Designing a nanobody against bacterial thioredoxin

The starting design is a 126-residue nanobody for which the modelling finds no settled position on its target, a bacterial thioredoxin. Nothing here is measured in a laboratory: structures and binding effects alike are computational predictions.

Target sequence: MMQAISETDFDEMLHRSEGLVLVDFWADWCGPCSSVGPVLEELAPSYEGQVDFYKVDADKNQQLMRAFGVKSIPTVLLLKPREGGADVVGQLVGSSPMPTYRALIERALNPPPTLMQRFLGLFGSRS

Starting nanobody: EVQLLESGGGLVQAGDSLRLSCAASGRTSSLLSMGWFRQAPGKEREFVAAINLIIGFTYYADSVKGRFTISRDNAKNTVYLQMNSLKPEDTAIYYCAASVRGLFSGSLSESLADYWGQGTQVTVSS

Co-folded model of the target and the binder:
């Protein structure tokens, strides 16, 4: 089962993370949320050591919802921890099938090269 | 509503430090973030730093990372900007901003600011 996280332990969780953090915002009353949890649980073993998966009960953590601008559930955020906080590097609003969550994670783990990186690669390899 | 009052600006030499303060008053319980923007003469106002008041996340423009530190004192509804290793390029009017919508992420989103202070001048001479 995905570990629950709350307002009171969110900052410490990010501080101890060595990879990306996926957060599923859900609630018991949210019908579509019931399909997201099992998909993420099935996906999580493929990313052990790279992405930590957590869930946040929206009813008990409304300030976290506000802090991230989460206005509806289910919402999945993908965070990249850094000194002093985290960057939101991915977001999916609403229920999605597993390939959509996998693509979100893969893009964040393997982002497309920038124009500068592509440019340097073309010149550096032809010396 | 919310009122923002900046202080701590002034004239300093390159390499010096300054600490800006921004005190929030009024209906501050609705605020989710506070931060700093700056505007140099003839330039557009640009993001400097921000802090999420709920979870403590900080955000910095690339030009100030490692030199500036934003912090908060929730008991006083005040945020601080510690500015170290100041350069002439840091010369600007510094504006405090606050938002009820949450996000001063990255180098932008001035449009998310719901409240602004009047600004405080920082001048860094060579």
């Amino acid at each position: 089962m995905m570990q629950a996280i709350s307002e009171t332990d969110f900052d410490e969780m990010l501080h101890r993370s060595e990879g990306l953090v996926l957060v599923d915002f859900w609630a018991d009353w949210c019908g579509p949320c019931s399909s997201v949890g099992p998909v993420l649980e099935e996906l999580a073993p493929s990313y052990e050591g790279q992405v930590d998966f957590y869930k946040v009960d929206a009813d008990k953590n409304q300030q976290l919802m506000r802090a991230f601008g989460v206005k509806s559930i289910p919402t999945v955020l993908l965070l990249k921890p850094r000194e002093g906080g985290a960057d939101v590097v991915g977001q999916l609003v609403g229920s999605s099938p597993m390939p959509t969550y996998r693509a979100l994670i893969e893009r964040a783990l393997n982002p497309p090269p920038t124009l500068m990186q592509r440019f340097l690669g073309l010149f550096g390899s032809r010396s | 509503e919310v009122q923002l009052l900046e202080s701590g600006g002034g004239l300093v030499q390159a390499g010096d430090s300054l600490r800006l303060s921004c005190a929030a008053s009024g209906r501050t319980s609705s605020l989710l973030s506070m931060g700093w923007f700056r505007q140099a003469p003839g330039k557009e106002r640009e993001f400097v730093a921000a802090i999420n008041l709920i979870i403590g996340f900080t955000y910095y423009a690339d030009s100030v990372k490692g030199r500036f530190t934003i912090s908060r004192d929730n008991a006083k509804n005040t945020v601080y900007l510690q500015m170290n290793s100041l350069k002439p390029e840091d010369t600007a009017i510094y504006y405090c901003a606050a938002s009820v919508r949450g996000l001063f992420s990255g180098s932008l989103s001035e449009s998310l600011a719901d409240y602004w202070g009047q600004g405080t001048q920082v001048t860094v001479s060579s």

Residues are numbered sequentially along each chain, not by an antibody scheme, and CDR1, CDR2 and CDR3 are the nanobody's binding loops. Each trial mutates the incumbent, the best design so far, and is judged against it. Mutations carry forward only when their variant becomes the incumbent.

Is binding increased, decreased or unchanged by I55K with F57W? Decreased, by prediction. In CDR2, a hydrophobic isoleucine becomes a charged lysine, and a phenylalanine grows into a tryptophan. Neither design can be placed reliably on the target, so contacts cannot explain the loss.

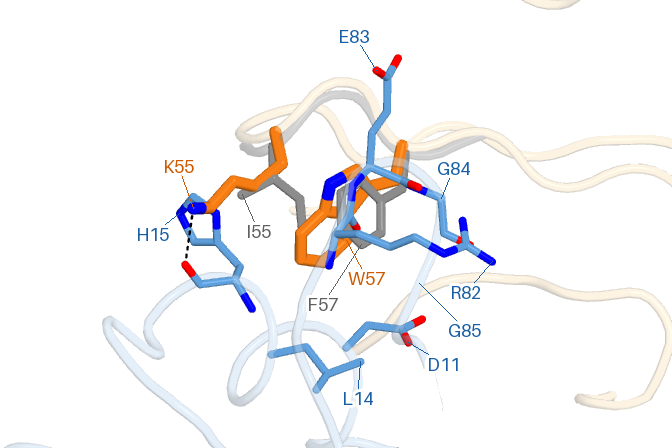
I55K and F57W near target Leu14, His15 and Arg82 to Gly85, with the old binder laid onto the new pose, old side chains in gray, new ones in orange and target residues in blue. Only one of the repeated predictions is pictured each time, with dashes for its possible hydrogen bonds; the text goes by what most predictions agree on, which may be fewer bonds.

Do T58M and Y59R bring stronger binding than the incumbent's? No, predicted binding weakens. CDR2 trades two hydroxyl-bearing side chains for a nonpolar methionine and a positive arginine, and there is still no dependable pose to interpret.

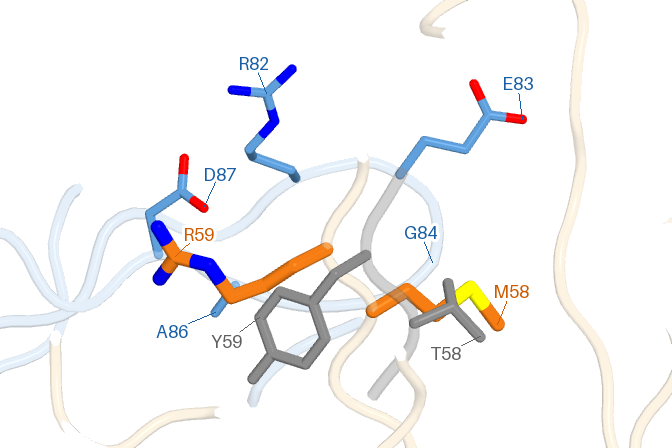
T58M and Y59R beside target Arg82, Glu83, Gly84, Ala86 and Asp87.

Is binding up, down or flat after G56Y and R101Y? Down, as modelled. Tyrosines replace a flexible glycine in CDR2 and a positive charge in CDR3. The nanobody's position stays uncertain, as does the cause, and the starting design remains the incumbent.

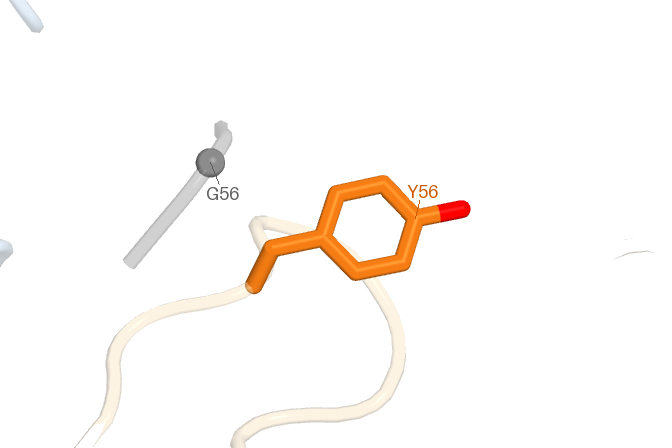
G56Y, with no target residue near enough to be drawn.

Is L103G with G106N an upgrade? Yes, it is a predicted upgrade, and this CDR3 variant becomes the incumbent. A defined pose now appears. Binder Gly103 grazes target Ala67, Phe68 and Gly69, where a helix ends in a loop, while binder Asn106 makes no lasting contact. Removing the leucine may let CDR3 approach the helix and seat the neighboring Phe104, but the two mutations arrive together, so neither can claim the credit.

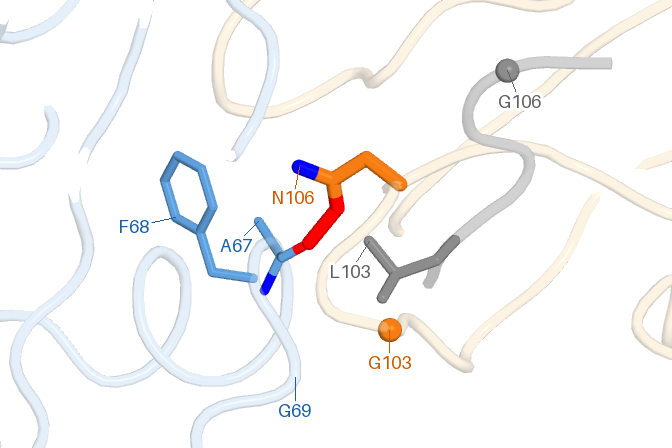
L103G and G106N with target Ala67, Phe68 and Gly69.

If the incumbent acquires G103Y, which way does binding move? Downward, the prediction says. The glycine's light touch on target Ala67 to Gly69 gives way to a design with no reliable placement. Together with the earlier leucine, this suggests that position 103 has little room for bulk, or needs glycine's backbone freedom.

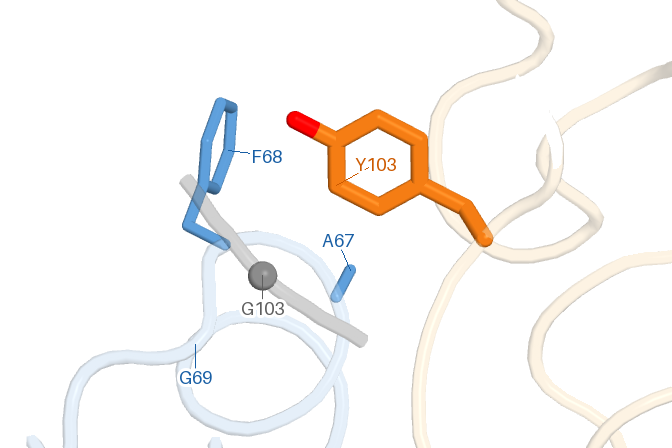
G103Y laid onto the earlier pose, beside target Ala67, Phe68 and Gly69.

Do F104Q and N106L increase binding, decrease it or leave it unchanged? They are predicted to decrease it. Binder Phe104 nestles against target Phe68, Gly69, Val70, Leu77 and Gln91, and its backbone hydrogen-bonds to that of Phe68. The variant loses its defined pose. A polar glutamine plausibly suits this largely hydrophobic patch less well, although replacing the unengaged Asn106 with leucine may also matter.

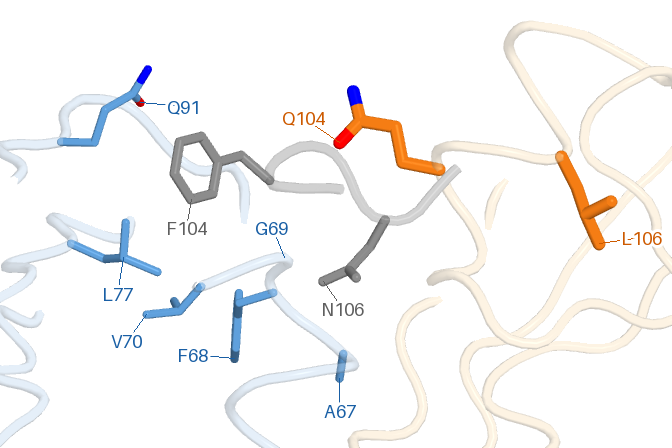
F104Q and N106L laid onto the earlier pose, near target Phe68, Val70, Leu77 and Gln91.

Does G56H with F57L strengthen binding? No, modelled binding is far weaker. Binder Gly56 only brushes target Gly84, but binder Phe57 rests against target Leu14, Phe68, Gly85 and Ala86, spanning helix and loop residues. The variant has no trustworthy pose. Either the lost ring or the bulk of histidine in place of glycine could be responsible.

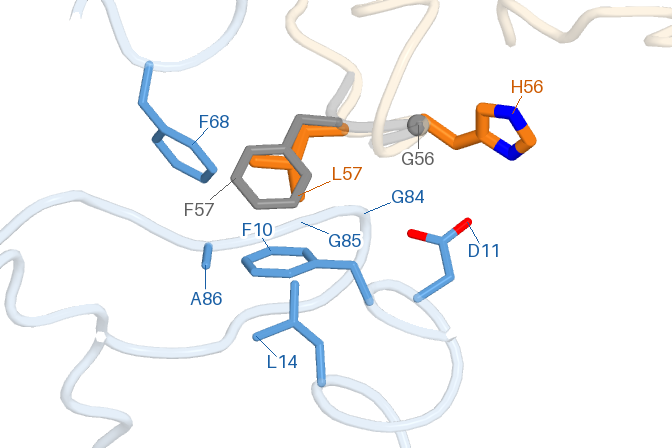
G56H and F57L laid onto the earlier pose, near target Leu14, Phe68 and Gly84 to Ala86.

Does F57M alone send binding up, send it down or leave it flat? Sharply down, by prediction. The ring's contacts with target Leu14, Phe68, Gly85 and Ala86 give way to an uncertain placement. Methionine is hydrophobic too, so the site appears to want more than grease, perhaps the flat, rigid shape of phenylalanine.

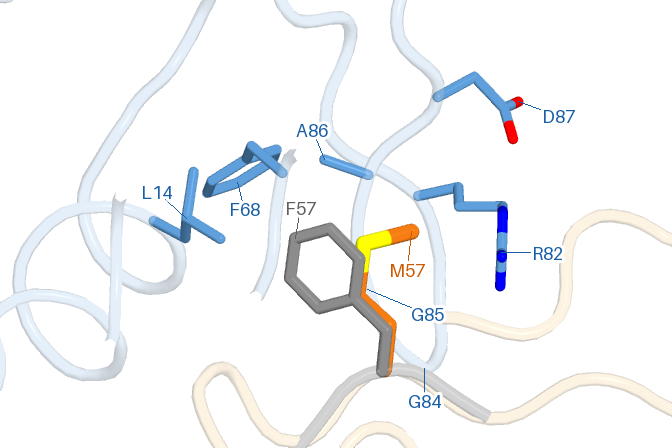
F57M laid onto the earlier pose, among target Leu14, Phe68, Gly85 and Ala86.

Are N52D and G102A an upgrade over the incumbent? No, they are a computed downgrade. Binder Asn52 lightly meets target Ala67, and binder Gly102 skims target Arg66 and Gly69; afterwards the pose is unresolved. A negative charge may sit poorly near the backbone carbonyls at the helix end, or alanine may alter the CDR3 turn, but such faint contacts do not settle it.

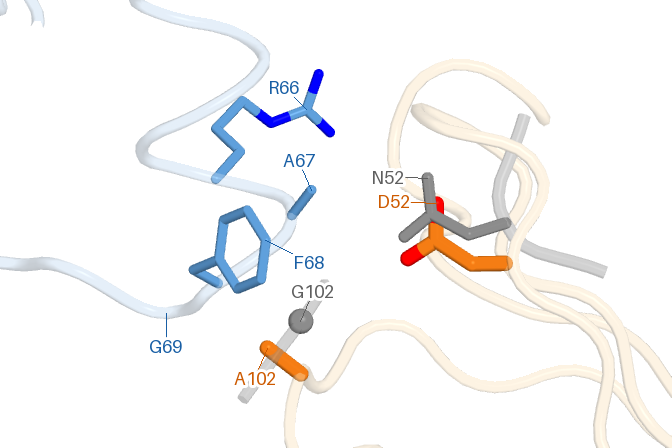
N52D and G102A with target Arg66 to Gly69.

Where would binding go if the incumbent took on I54L? Steeply downward, as predicted. Binder Ile54 lies against target Gln63 and Ala67, a helical turn apart, whereas the leucine variant finds no clear position. The two side chains have the same size and similar hydrophobicity, which points to shape: isoleucine branches next to the backbone and may fit this helix face better.

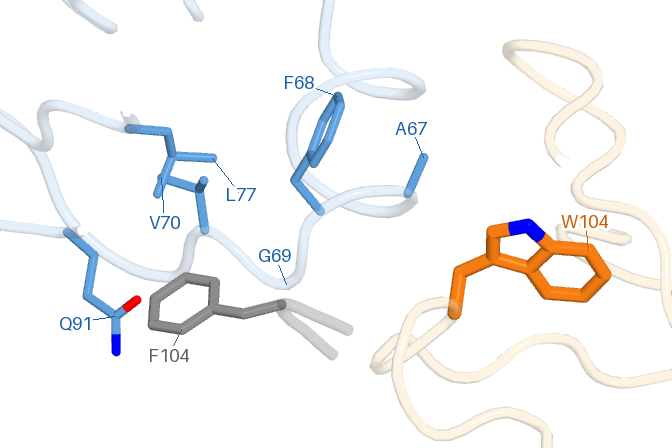
F104W laid onto the earlier pose, near target Phe68, Val70, Leu77 and Gln91.

Is binding increased, decreased or unchanged by G56N with F104W? Decreased, by prediction. Binder Gly56 sits lightly against target Gly84, and binder Phe104 occupies the patch around target Val70 and Leu77. The variant cannot be placed with assurance. Tryptophan may be too large there, or CDR2 may need its glycine.

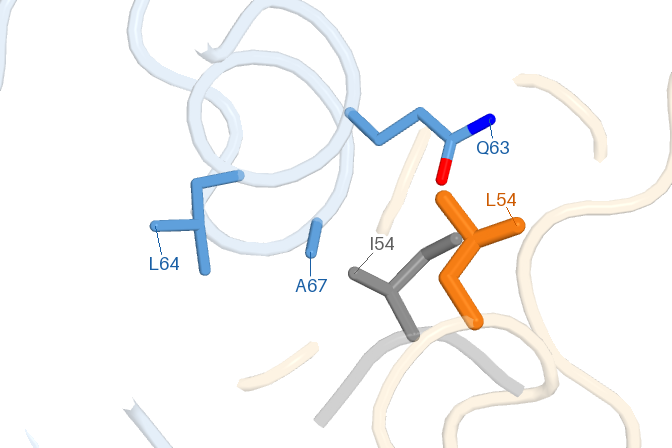
I54L beside target Gln63, Leu64 and Ala67.

Do G103R and F104H produce stronger binding? No, predicted binding falls greatly. A long, charged arginine replaces the glycine beside the target's helix end, and a smaller, more polar ring replaces the phenylalanine against target Val70 and Leu77. The pose becomes uncertain. Both changes echo earlier losses at these positions, though their shares cannot be separated.

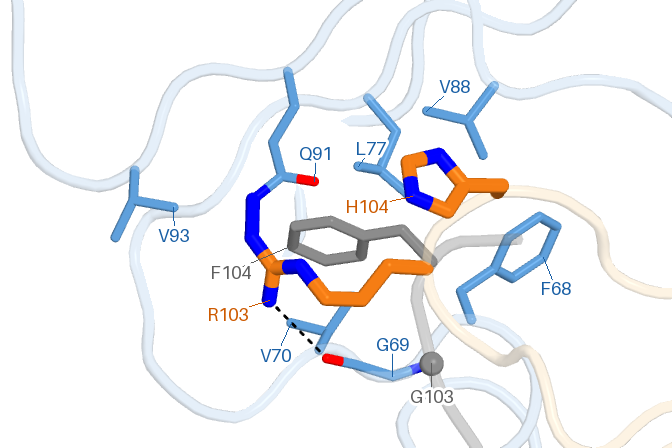
G103R and F104H with target Phe68, Val70, Leu77, Gln91 and Val93.

Is binding up, down or flat after L32V and R101D? Far up, as modelled, and this variant becomes the incumbent. Binder Arg101 has no steady partner, whereas Asp101 forms a salt bridge with target Lys71. In CDR1, Val32 leans on target Arg66 as the leucine does. The pose also shifts: binder Ile54 gains contact with target Arg66, and binder Thr58 loses a hydrogen bond to the backbone of target Gly84. Reversing the charge near a lysine is the likeliest explanation, but it is not tested alone.

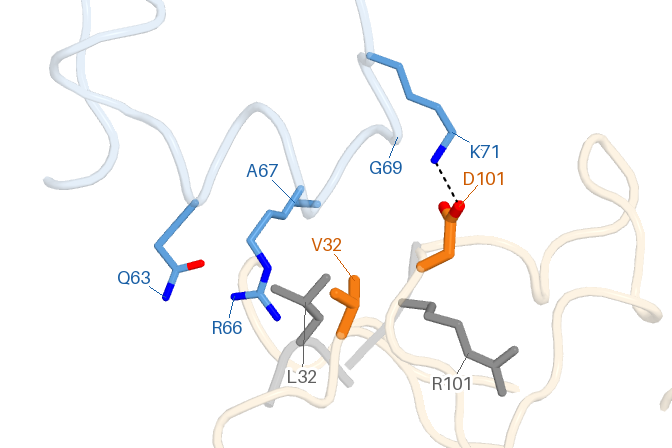
L32V and R101D with target Gln63, Arg66, Ala67, Gly69 and Lys71.

Is L31F with I54V an upgrade? No, it is a large predicted downgrade. Binder Leu31 scarcely reaches target Arg66, and Phe31 hydrogen-bonds to it through the backbone. Binder Val54, however, keeps only target Gln63 and Ala67, losing isoleucine's contact with Arg66. The shorter side chain may cost more than the new bond returns, which would fit the sensitivity seen with I54L, though Phe31 could carry its own penalty.

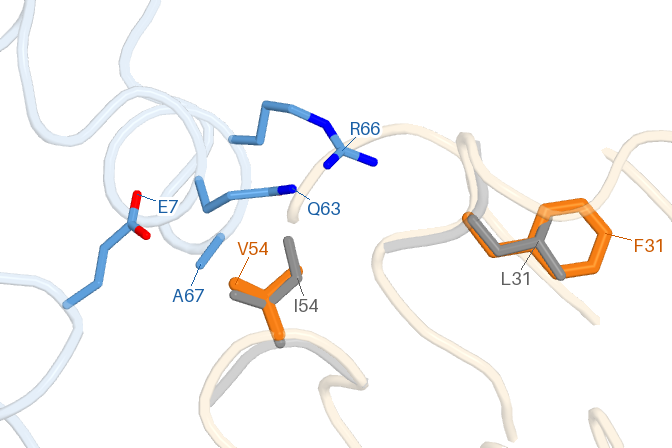
L31F and I54V with target Glu7, Gln63, Arg66 and Ala67.

If the incumbent acquires G102I, which way does binding move? Upward, by prediction, and the mutation is kept. Binder Gly102 grazes target Arg66 and Ala67, and Ile102 grazes only Ala67, so direct contact does not explain the gain. Elsewhere, binder Tyr59 settles against target Arg82 and binder Phe104 gains packing with target Val70 and Thr75, while binder Val32 leaves target Arg66. The stiffer isoleucine may shape CDR3 so that Phe104 seats better.

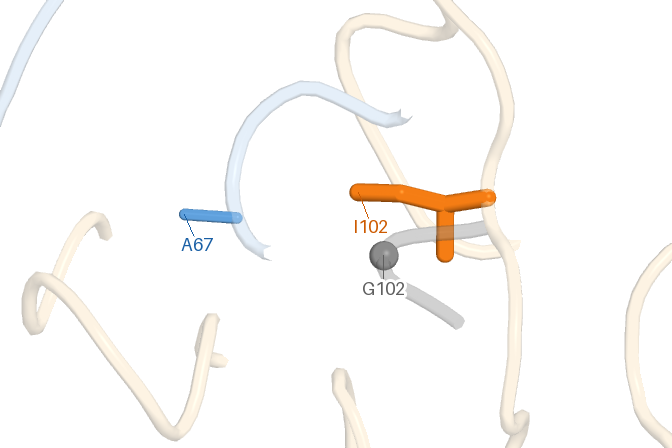
G102I beside target Ala67.

The best design overall carries L32V, R101D, G102I, L103G and G106N. It is predicted to bind far better than the start, with a confidently modelled interface.

Final nanobody: EVQLLESGGGLVQAGDSLRLSCAASGRTSSLVSMGWFRQAPGKEREFVAAINLIIGFTYYADSVKGRFTISRDNAKNTVYLQMNSLKPEDTAIYYCAASVDIGFSNSLSESLADYWGQGTQVTVSS

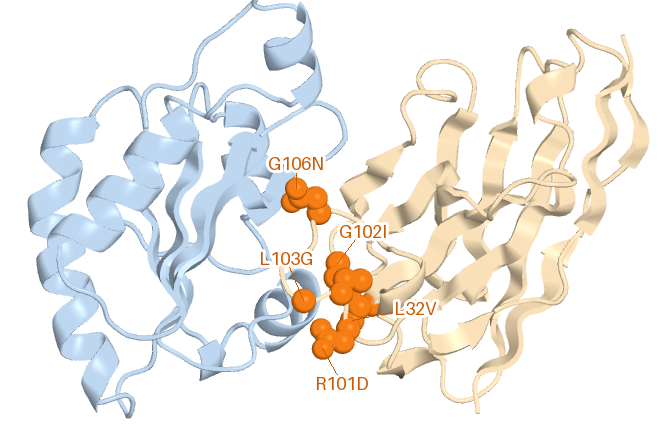
The whole final complex, with the target in pale blue, the binder in pale orange and side chains that differ from the start as orange spheres.

On this target, the predictions favor two phenylalanine anchors. Binder Phe57 meets target Leu14, Phe68, Gly85 and Ala86, while binder Phe104 meets target Val70, Thr75, Leu77, Gln91 and Val93. They also favor isoleucine at binder position 54 against target Gln63, Arg66 and Ala67, a negative side chain at 101 facing target Lys71, and isoleucine at 102 followed by glycine at 103.

Around that core, binder Ile55 and Tyr59 add packing, and hydrogen bonds join the backbones of binder Ser29 and Ser30 to target Arg66, binder Asn52 to the backbone of target Ala67, the backbone of binder Thr58 to target Arg82 and Gly84, and binder Asn106 to the backbone of target Val88. The predictions discourage bulk at 103 and substitutes for the phenylalanines or Ile54, even similar ones. Every replacement of binder Gly56 also fares worse, although, as with Phe104, only in company with another mutation.